Engineer: The target is an HPt domain-containing protein from Bacteriovoracales: MEKSLNSHIQKLLPKFKESKKTEINYLLPKIATMQENELRQVLHKMAGSFSCYNFLKIGASLKAFEVDQDLDSKRHLVKKTLEEVLTEL

The starting nanobody is: EVQLVESGGGVVQPGGSLRLSCAASGFTFSRYILYWYRQAAGIERELIASIDPKDSTYYVDSVKGRFTISRDNSENTMYLQMNSLRAEDTGLYYCATVVISSESVRWVWGQGTLVTVSS

Backbone model:
């Protein structure tokens, strides 16, 4: 049931948030120098996991970066966005 | 200037159909993920469908099989075909996207088009 699945996700939410905070903190100092394809792969996976846990706006923002053809020139915006996500988690 | 304008809303009977349009200007439609949201009275906007640059689609369970999202990049227009409409589909329907400029990441929303499903 959708209700039961949503309740299950709510029980896992604190662990998900801690895992994402750790992941983001590890990523932040690397954003400026990561290979572009590697950054796209990280954004893809992170957008999917946020969307799965019903953080749909965070997921949409990260996906928008992943598909942006000029991502390399926007790494500072990726960093700013992830810093904002940390404050929201 | 990036703008989204919805049209095609109206009053229909349960079981009826409507086709919504979302016309975009000020950006290259084909490079963006496009969304339909709806808002019933007293409820926050909810995502109902999306389409990405590779034409991969997503639907929430409550509309899956009844609604079809599509786009025509040559007309810079997105569509939502709504079939088998139910009273609970009544609401304000918005198209949206996320735009990344050199200085910002922001959501762009249309003004909404009203769909009323009543007997």

Analyst: Every structure here is computed, and every binding outcome is inferred from those models rather than measured.

Engineer: Numbering sequentially along each chain, what does S102R in the binder's CDR3 loop do?

Analyst: Predicted affinity stays about the same. Serine and arginine both hydrogen-bond to target H76 through the backbone, which probably explains why the side chain matters so little. The starting design remains the incumbent, the best so far, on which each variant is built.

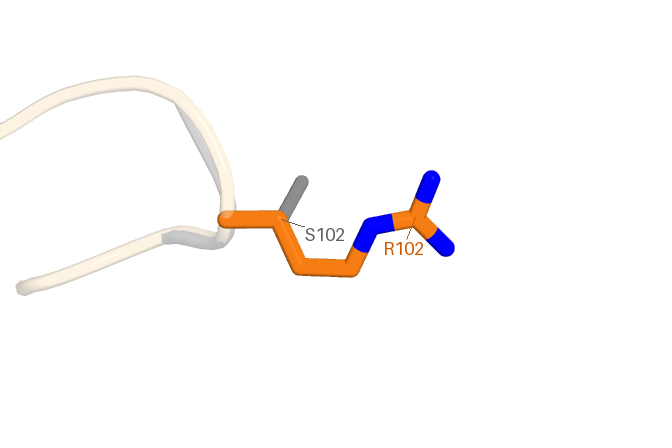
Close-up of S102R, with the old side chain gray and the new one orange; target residues, blue in close-ups, are too distant to appear here. Dashes in these pictures mark polar contacts in a single prediction; the text counts only contacts that most of the models share.

Engineer: What about I100V, also in CDR3?

Analyst: There is no clear predicted gain or loss. Valine is one carbon smaller but still rests against target A64, F65 and K74, and a backbone hydrogen bond to K74 appears. Either branched hydrophobic residue seems to suit this patch. The incumbent keeps isoleucine.

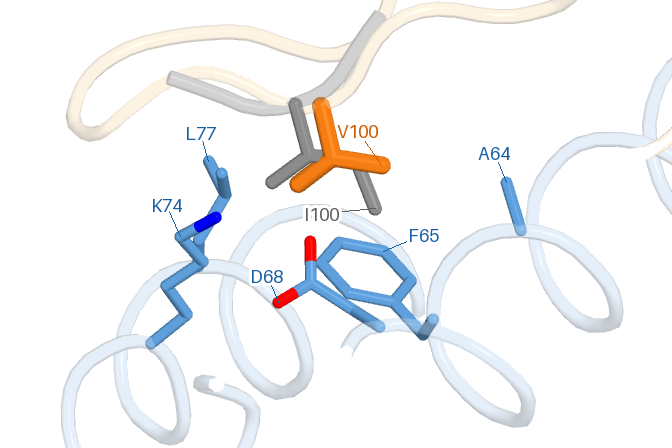
I100V beside target A64, F65, D68, K74 and L77.

Engineer: How does R31H in CDR1 fare?

Analyst: It leaves predicted binding essentially unchanged. Histidine, like arginine, lies against Q69 in a target loop and hydrogen-bonds to it. That suggests the contact can do without arginine's length and full positive charge. The replacement is not carried forward.

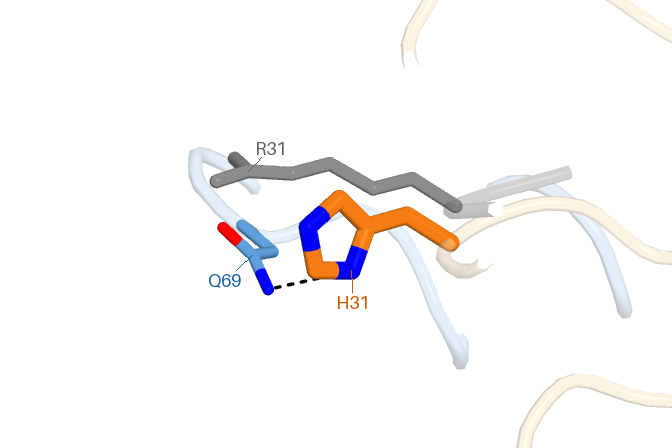
R31H with target Q69.

Engineer: And I33E, further along CDR1?

Analyst: Predicted affinity decreases sharply. Binder I33 sits against target K63 and V67, whereas the glutamate variant cannot be placed on the target with confidence. A nearby lysine might seem a good partner for an acid, but the isoleucine probably leans on the lysine's hydrocarbon stem. Burying a carboxylate between that stem and a valine would cost it favorable interactions with water. The variant is dropped.

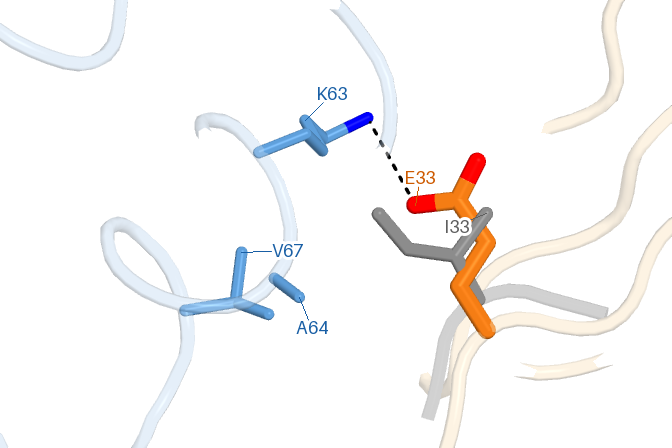
I33E alongside target K63, A64 and V67.

Engineer: What happens with E103V in CDR3?

Analyst: The predicted affinity is about level with the incumbent's. Glutamate only grazes target L77, and so does valine. Trading a charge for a hydrophobic group apparently achieves little where so little surface is shared, and binder E103 stays.

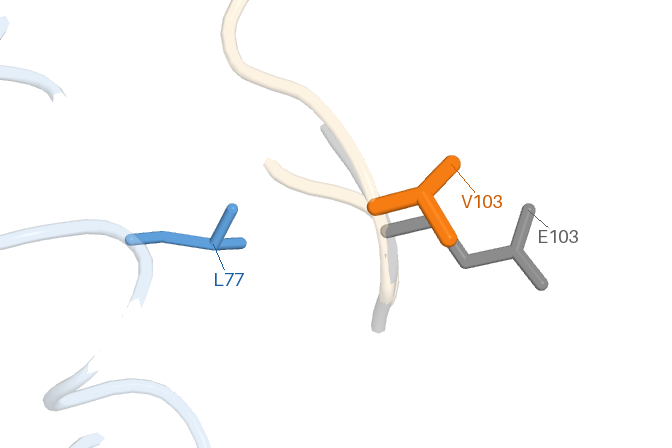
E103V near target L77.

Engineer: In the same loop, what does I100E do?

Analyst: It is predicted to weaken binding greatly. Isoleucine nestles against target A64, F65 and K74, but with glutamate there is no reliable model of the complex. The alanine and phenylalanine make this patch largely nonpolar, so a buried charge is the likely problem, and target K74 does not appear to compensate. Isoleucine is retained.

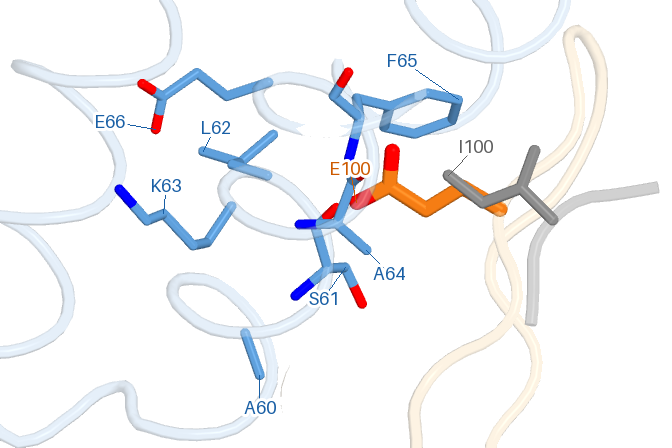
I100E laid onto the earlier design's pose, with target A60, S61, L62, K63, A64, F65 and E66.

Engineer: Back in CDR1, what comes of I33A?

Analyst: Predicted binding holds about steady. Alanine gives up the contact with target V67 and only brushes K63, but binder D52 in CDR2 now lies against K63 and forms a salt bridge with it. The new charge pair may offset the lost packing. The starting design is still the incumbent.

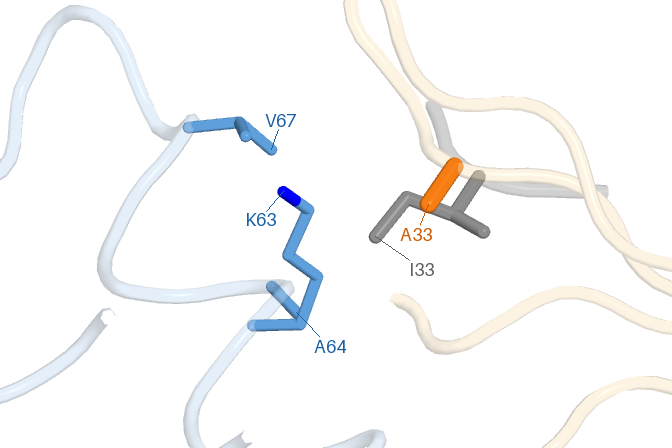
I33A with target K63, A64 and V67.

Engineer: How about S101F in CDR3?

Analyst: It makes little difference to predicted affinity. Serine has only glancing contact with target K74 and L77, and phenylalanine, for all its size, merely skims L77. Next door, binder I100 picks up a contact with target D68, without a clear benefit. The ring seems to find no pocket to fill, and serine stays.

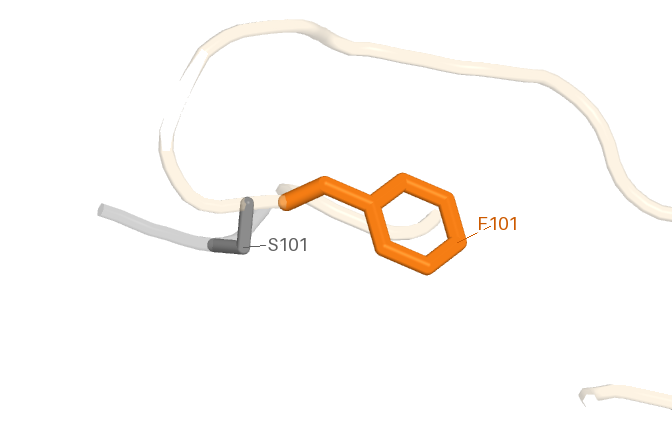
S101F, with no target residue near enough to be drawn.

Engineer: What is the result of I33V in CDR1?

Analyst: Predicted affinity increases, and this variant becomes the incumbent. Valine keeps isoleucine's contacts with target K63 and V67, while binder D52 gains a salt bridge to K63.

A plausible reading is that the shorter side chain leaves room for the two charges to meet, yet is still large enough to reach V67. Isoleucine has the packing without the bridge, alanine has the bridge with little packing, and valine has both. Glutamate, by contrast, would put a charge on the nonpolar contact itself.

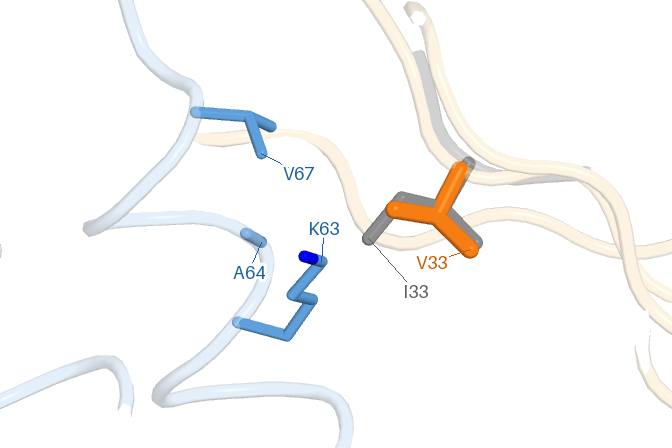
I33V beside target K63, A64 and V67.

Engineer: With I33V in place, what does S102R in CDR3 do?

Analyst: Once again, predicted affinity hardly moves. The backbone hydrogen bond to target H76 is present with either residue, and the long, charged side chain adds no steady contact of its own. The incumbent continues with I33V alone.

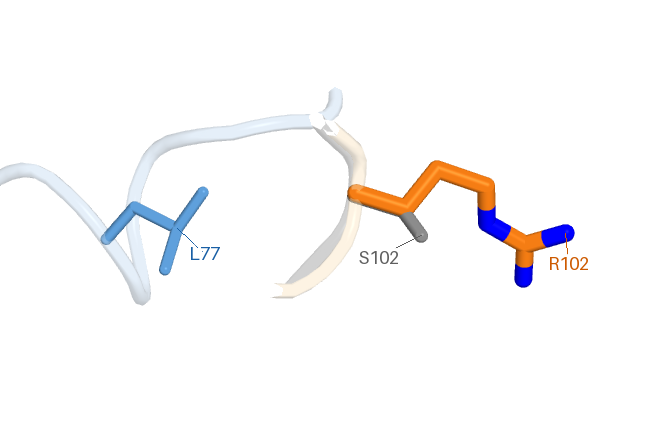
S102R near target L77.

Engineer: And V99Y, earlier in CDR3?

Analyst: That replacement is predicted to strengthen binding, so the incumbent now carries I33V/V99Y. Neither valine nor tyrosine touches the target consistently, and the contacts do not explain the gain. The position lies between binder V98 and I100, which both meet the target, so the ring might help hold the loop in a useful shape, but that is conjecture.

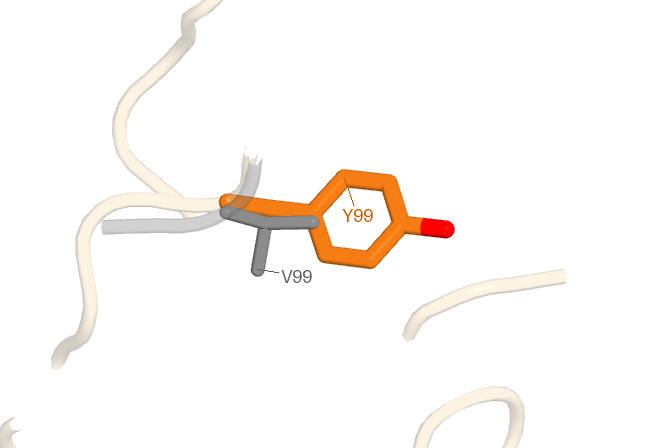
V99Y, with no target residue close enough to show.

Engineer: What about its CDR3 neighbor, with V98S?

Analyst: The predicted loss is large. In the incumbent, valine sits against A60, S61 and A64 on a target helix, while the serine variant has no dependable bound arrangement. Those small target side chains probably form a shallow surface that valine's two methyl groups cover well. Serine is smaller and polar, so it would cover less and might bury a hydroxyl without a partner. Valine is kept.

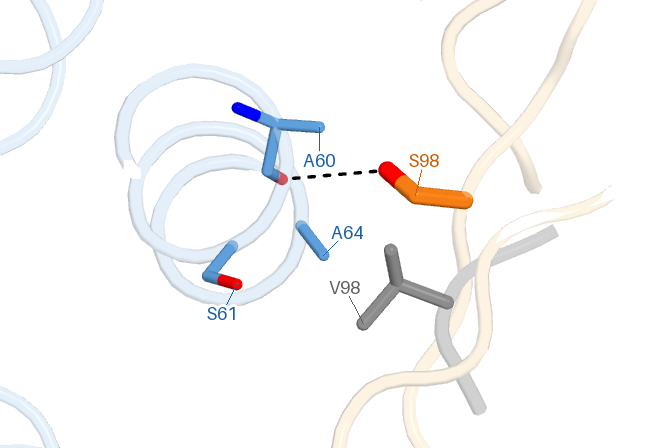
V98S with target A60, S61 and A64.

Engineer: Moving to CDR2, how does P53M fare?

Analyst: Predicted affinity decreases. Methionine touches target V67 just as proline does, but the adjacent binder D52 loses its salt bridge to target K63. Proline's ring restricts the backbone and may hold the aspartate where it can reach the lysine, which a flexible methionine would do less well. A replacement can thus preserve its own contact while disturbing a neighbor's. The incumbent keeps proline.

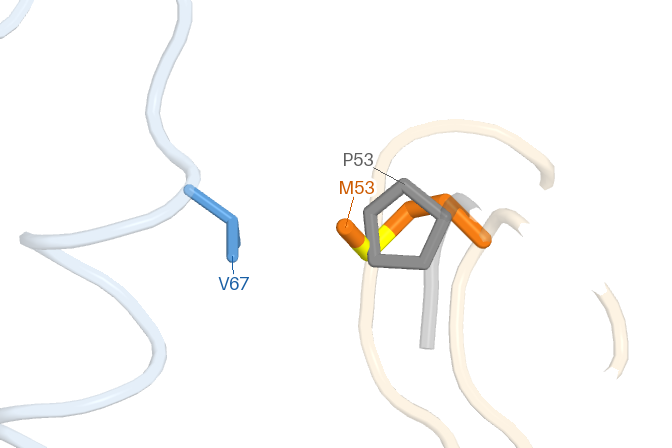
P53M next to target V67.

Engineer: What does Y35P, at the end of CDR1, do?

Analyst: Binding is predicted to weaken markedly. Tyrosine reaches target A60, whereas proline makes no lasting contact with the target. Proline also lacks the backbone amide hydrogen used in strand pairing, so it could distort the nanobody's local structure. This variant cannot separate the missing aromatic ring from a backbone effect. Tyrosine remains.

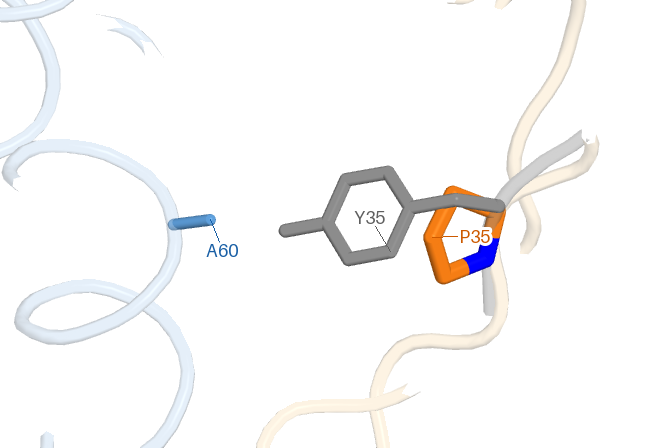
Y35P alongside target A60.

Engineer: Returning to CDR3, what happens with I100Y?

Analyst: Predicted affinity decreases steeply. Isoleucine fits against target A64, F65 and K74, but with tyrosine the binder's position on the target becomes uncertain. Since valine is tolerated here and glutamate is not, the site seems to favor a compact, nonpolar side chain. Tyrosine's rigid ring may be too bulky, or its hydroxyl hard to bury. The incumbent is unchanged.

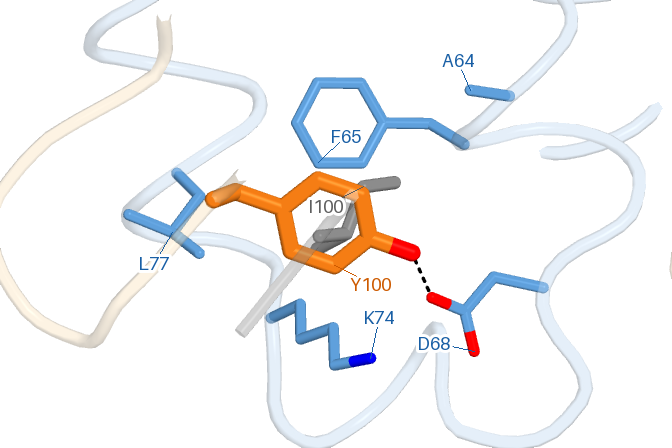
I100Y among target A64, F65, D68, K74 and L77.

Engineer: How about W107F, toward the end of CDR3?

Analyst: The two are roughly even in predicted affinity. Phenylalanine lies against target K57 and A60, as tryptophan does. A single aromatic ring apparently supplies enough surface, with no evident need for tryptophan's second ring or its hydrogen-bond donor. With no clear gain, tryptophan stays.

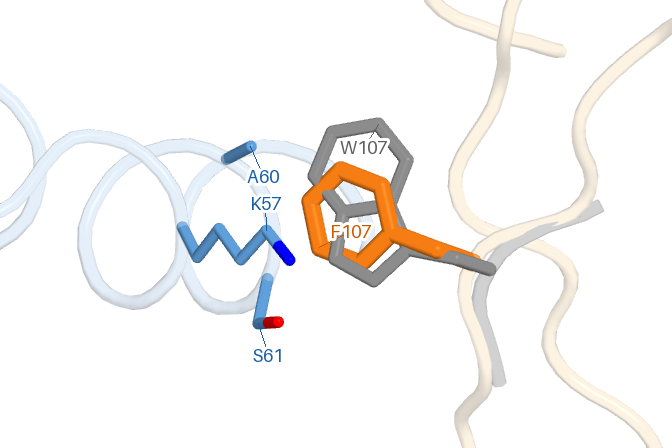
W107F with target K57, A60 and S61.

Engineer: And V98Y, near the start of that loop?

Analyst: It brings a heavy predicted loss. Tyrosine keeps valine's contacts with target S61 and A64 but loses A60, and further along the loop the backbone hydrogen bond from binder S102 to target H76 disappears. The large ring probably pushes CDR3 out of position. Together with the serine result, this suggests a close fit that needs a small hydrophobic residue, and the incumbent retains valine.

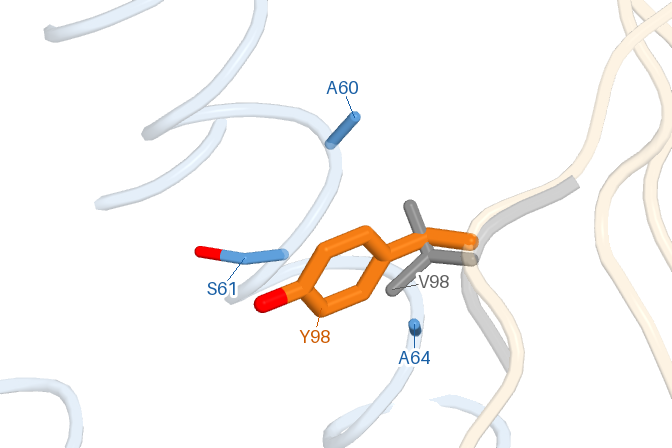
V98Y beside target A60, S61 and A64.

Engineer: What does S101Y in CDR3 do?

Analyst: It is predicted to weaken binding substantially, so serine stays. Serine's light contacts with target K74 and L77 go, and tyrosine makes no steady ones in their place. The loop appears to shift: binder E103 now hydrogen-bonds to target H76 and rests on L77, and binder V105 meets target S61, while binder S102 loses its backbone hydrogen bond to H76.

The new contacts seem not to make up for the old arrangement. Bulk alone is a poor explanation, because phenylalanine at this position is about neutral. That variant is built on the starting design, however, so the difference could come from tyrosine's hydroxyl, from the I33V/V99Y background, or from both.

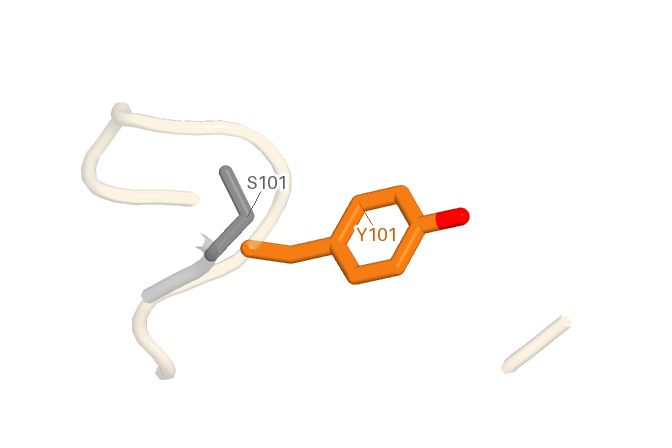
S101Y, with no target residue within drawing distance.

Engineer: Which design is best overall?

Analyst: The incumbent with I33V/V99Y, whose predicted affinity is far higher than the starting design's, although its interface is modelled with only moderate confidence. Its sequence is: EVQLVESGGGVVQPGGSLRLSCAASGFTFSRYVLYWYRQAAGIERELIASIDPKDSTYYVDSVKGRFTISRDNSENTMYLQMNSLRAEDTGLYYCATVYISSESVRWVWGQGTLVTVSS

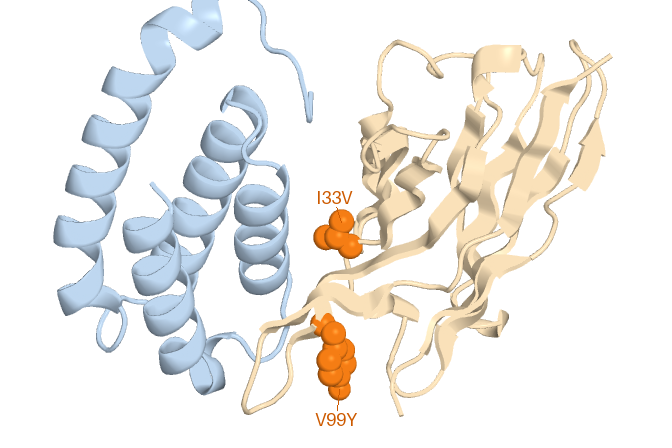
The whole final complex, with the target pale blue, the binder pale orange and the I33V/V99Y side chains as orange spheres.

Engineer: What does this target want from a binder?

Analyst: The predictions favor compact hydrophobic side chains against its helical surface. Binder position 98 does best with valine, over target A60, S61 and A64. Position 100 takes isoleucine or valine against target A64, F65 and K74. At position 33, valine covers target K63 and V67 while allowing binder D52 to pair with K63, and binder P53 appears to support that salt bridge.

Around this core, they favor keeping binder Y35 on target A60, an aromatic residue at position 107 against target K57 and A60, and a CDR3 shape that preserves the backbone hydrogen bond to target H76. Tyrosine is favored at binder position 99 despite having no steady contact. Binder positions 31, 102 and 103 tolerate the replacements tried.

The predictions argue against glutamate at binder position 33 or 100, even with a target lysine nearby. They also disfavor serine at 98, proline at 35, methionine at 53, and tyrosine at 98, 100 or 101.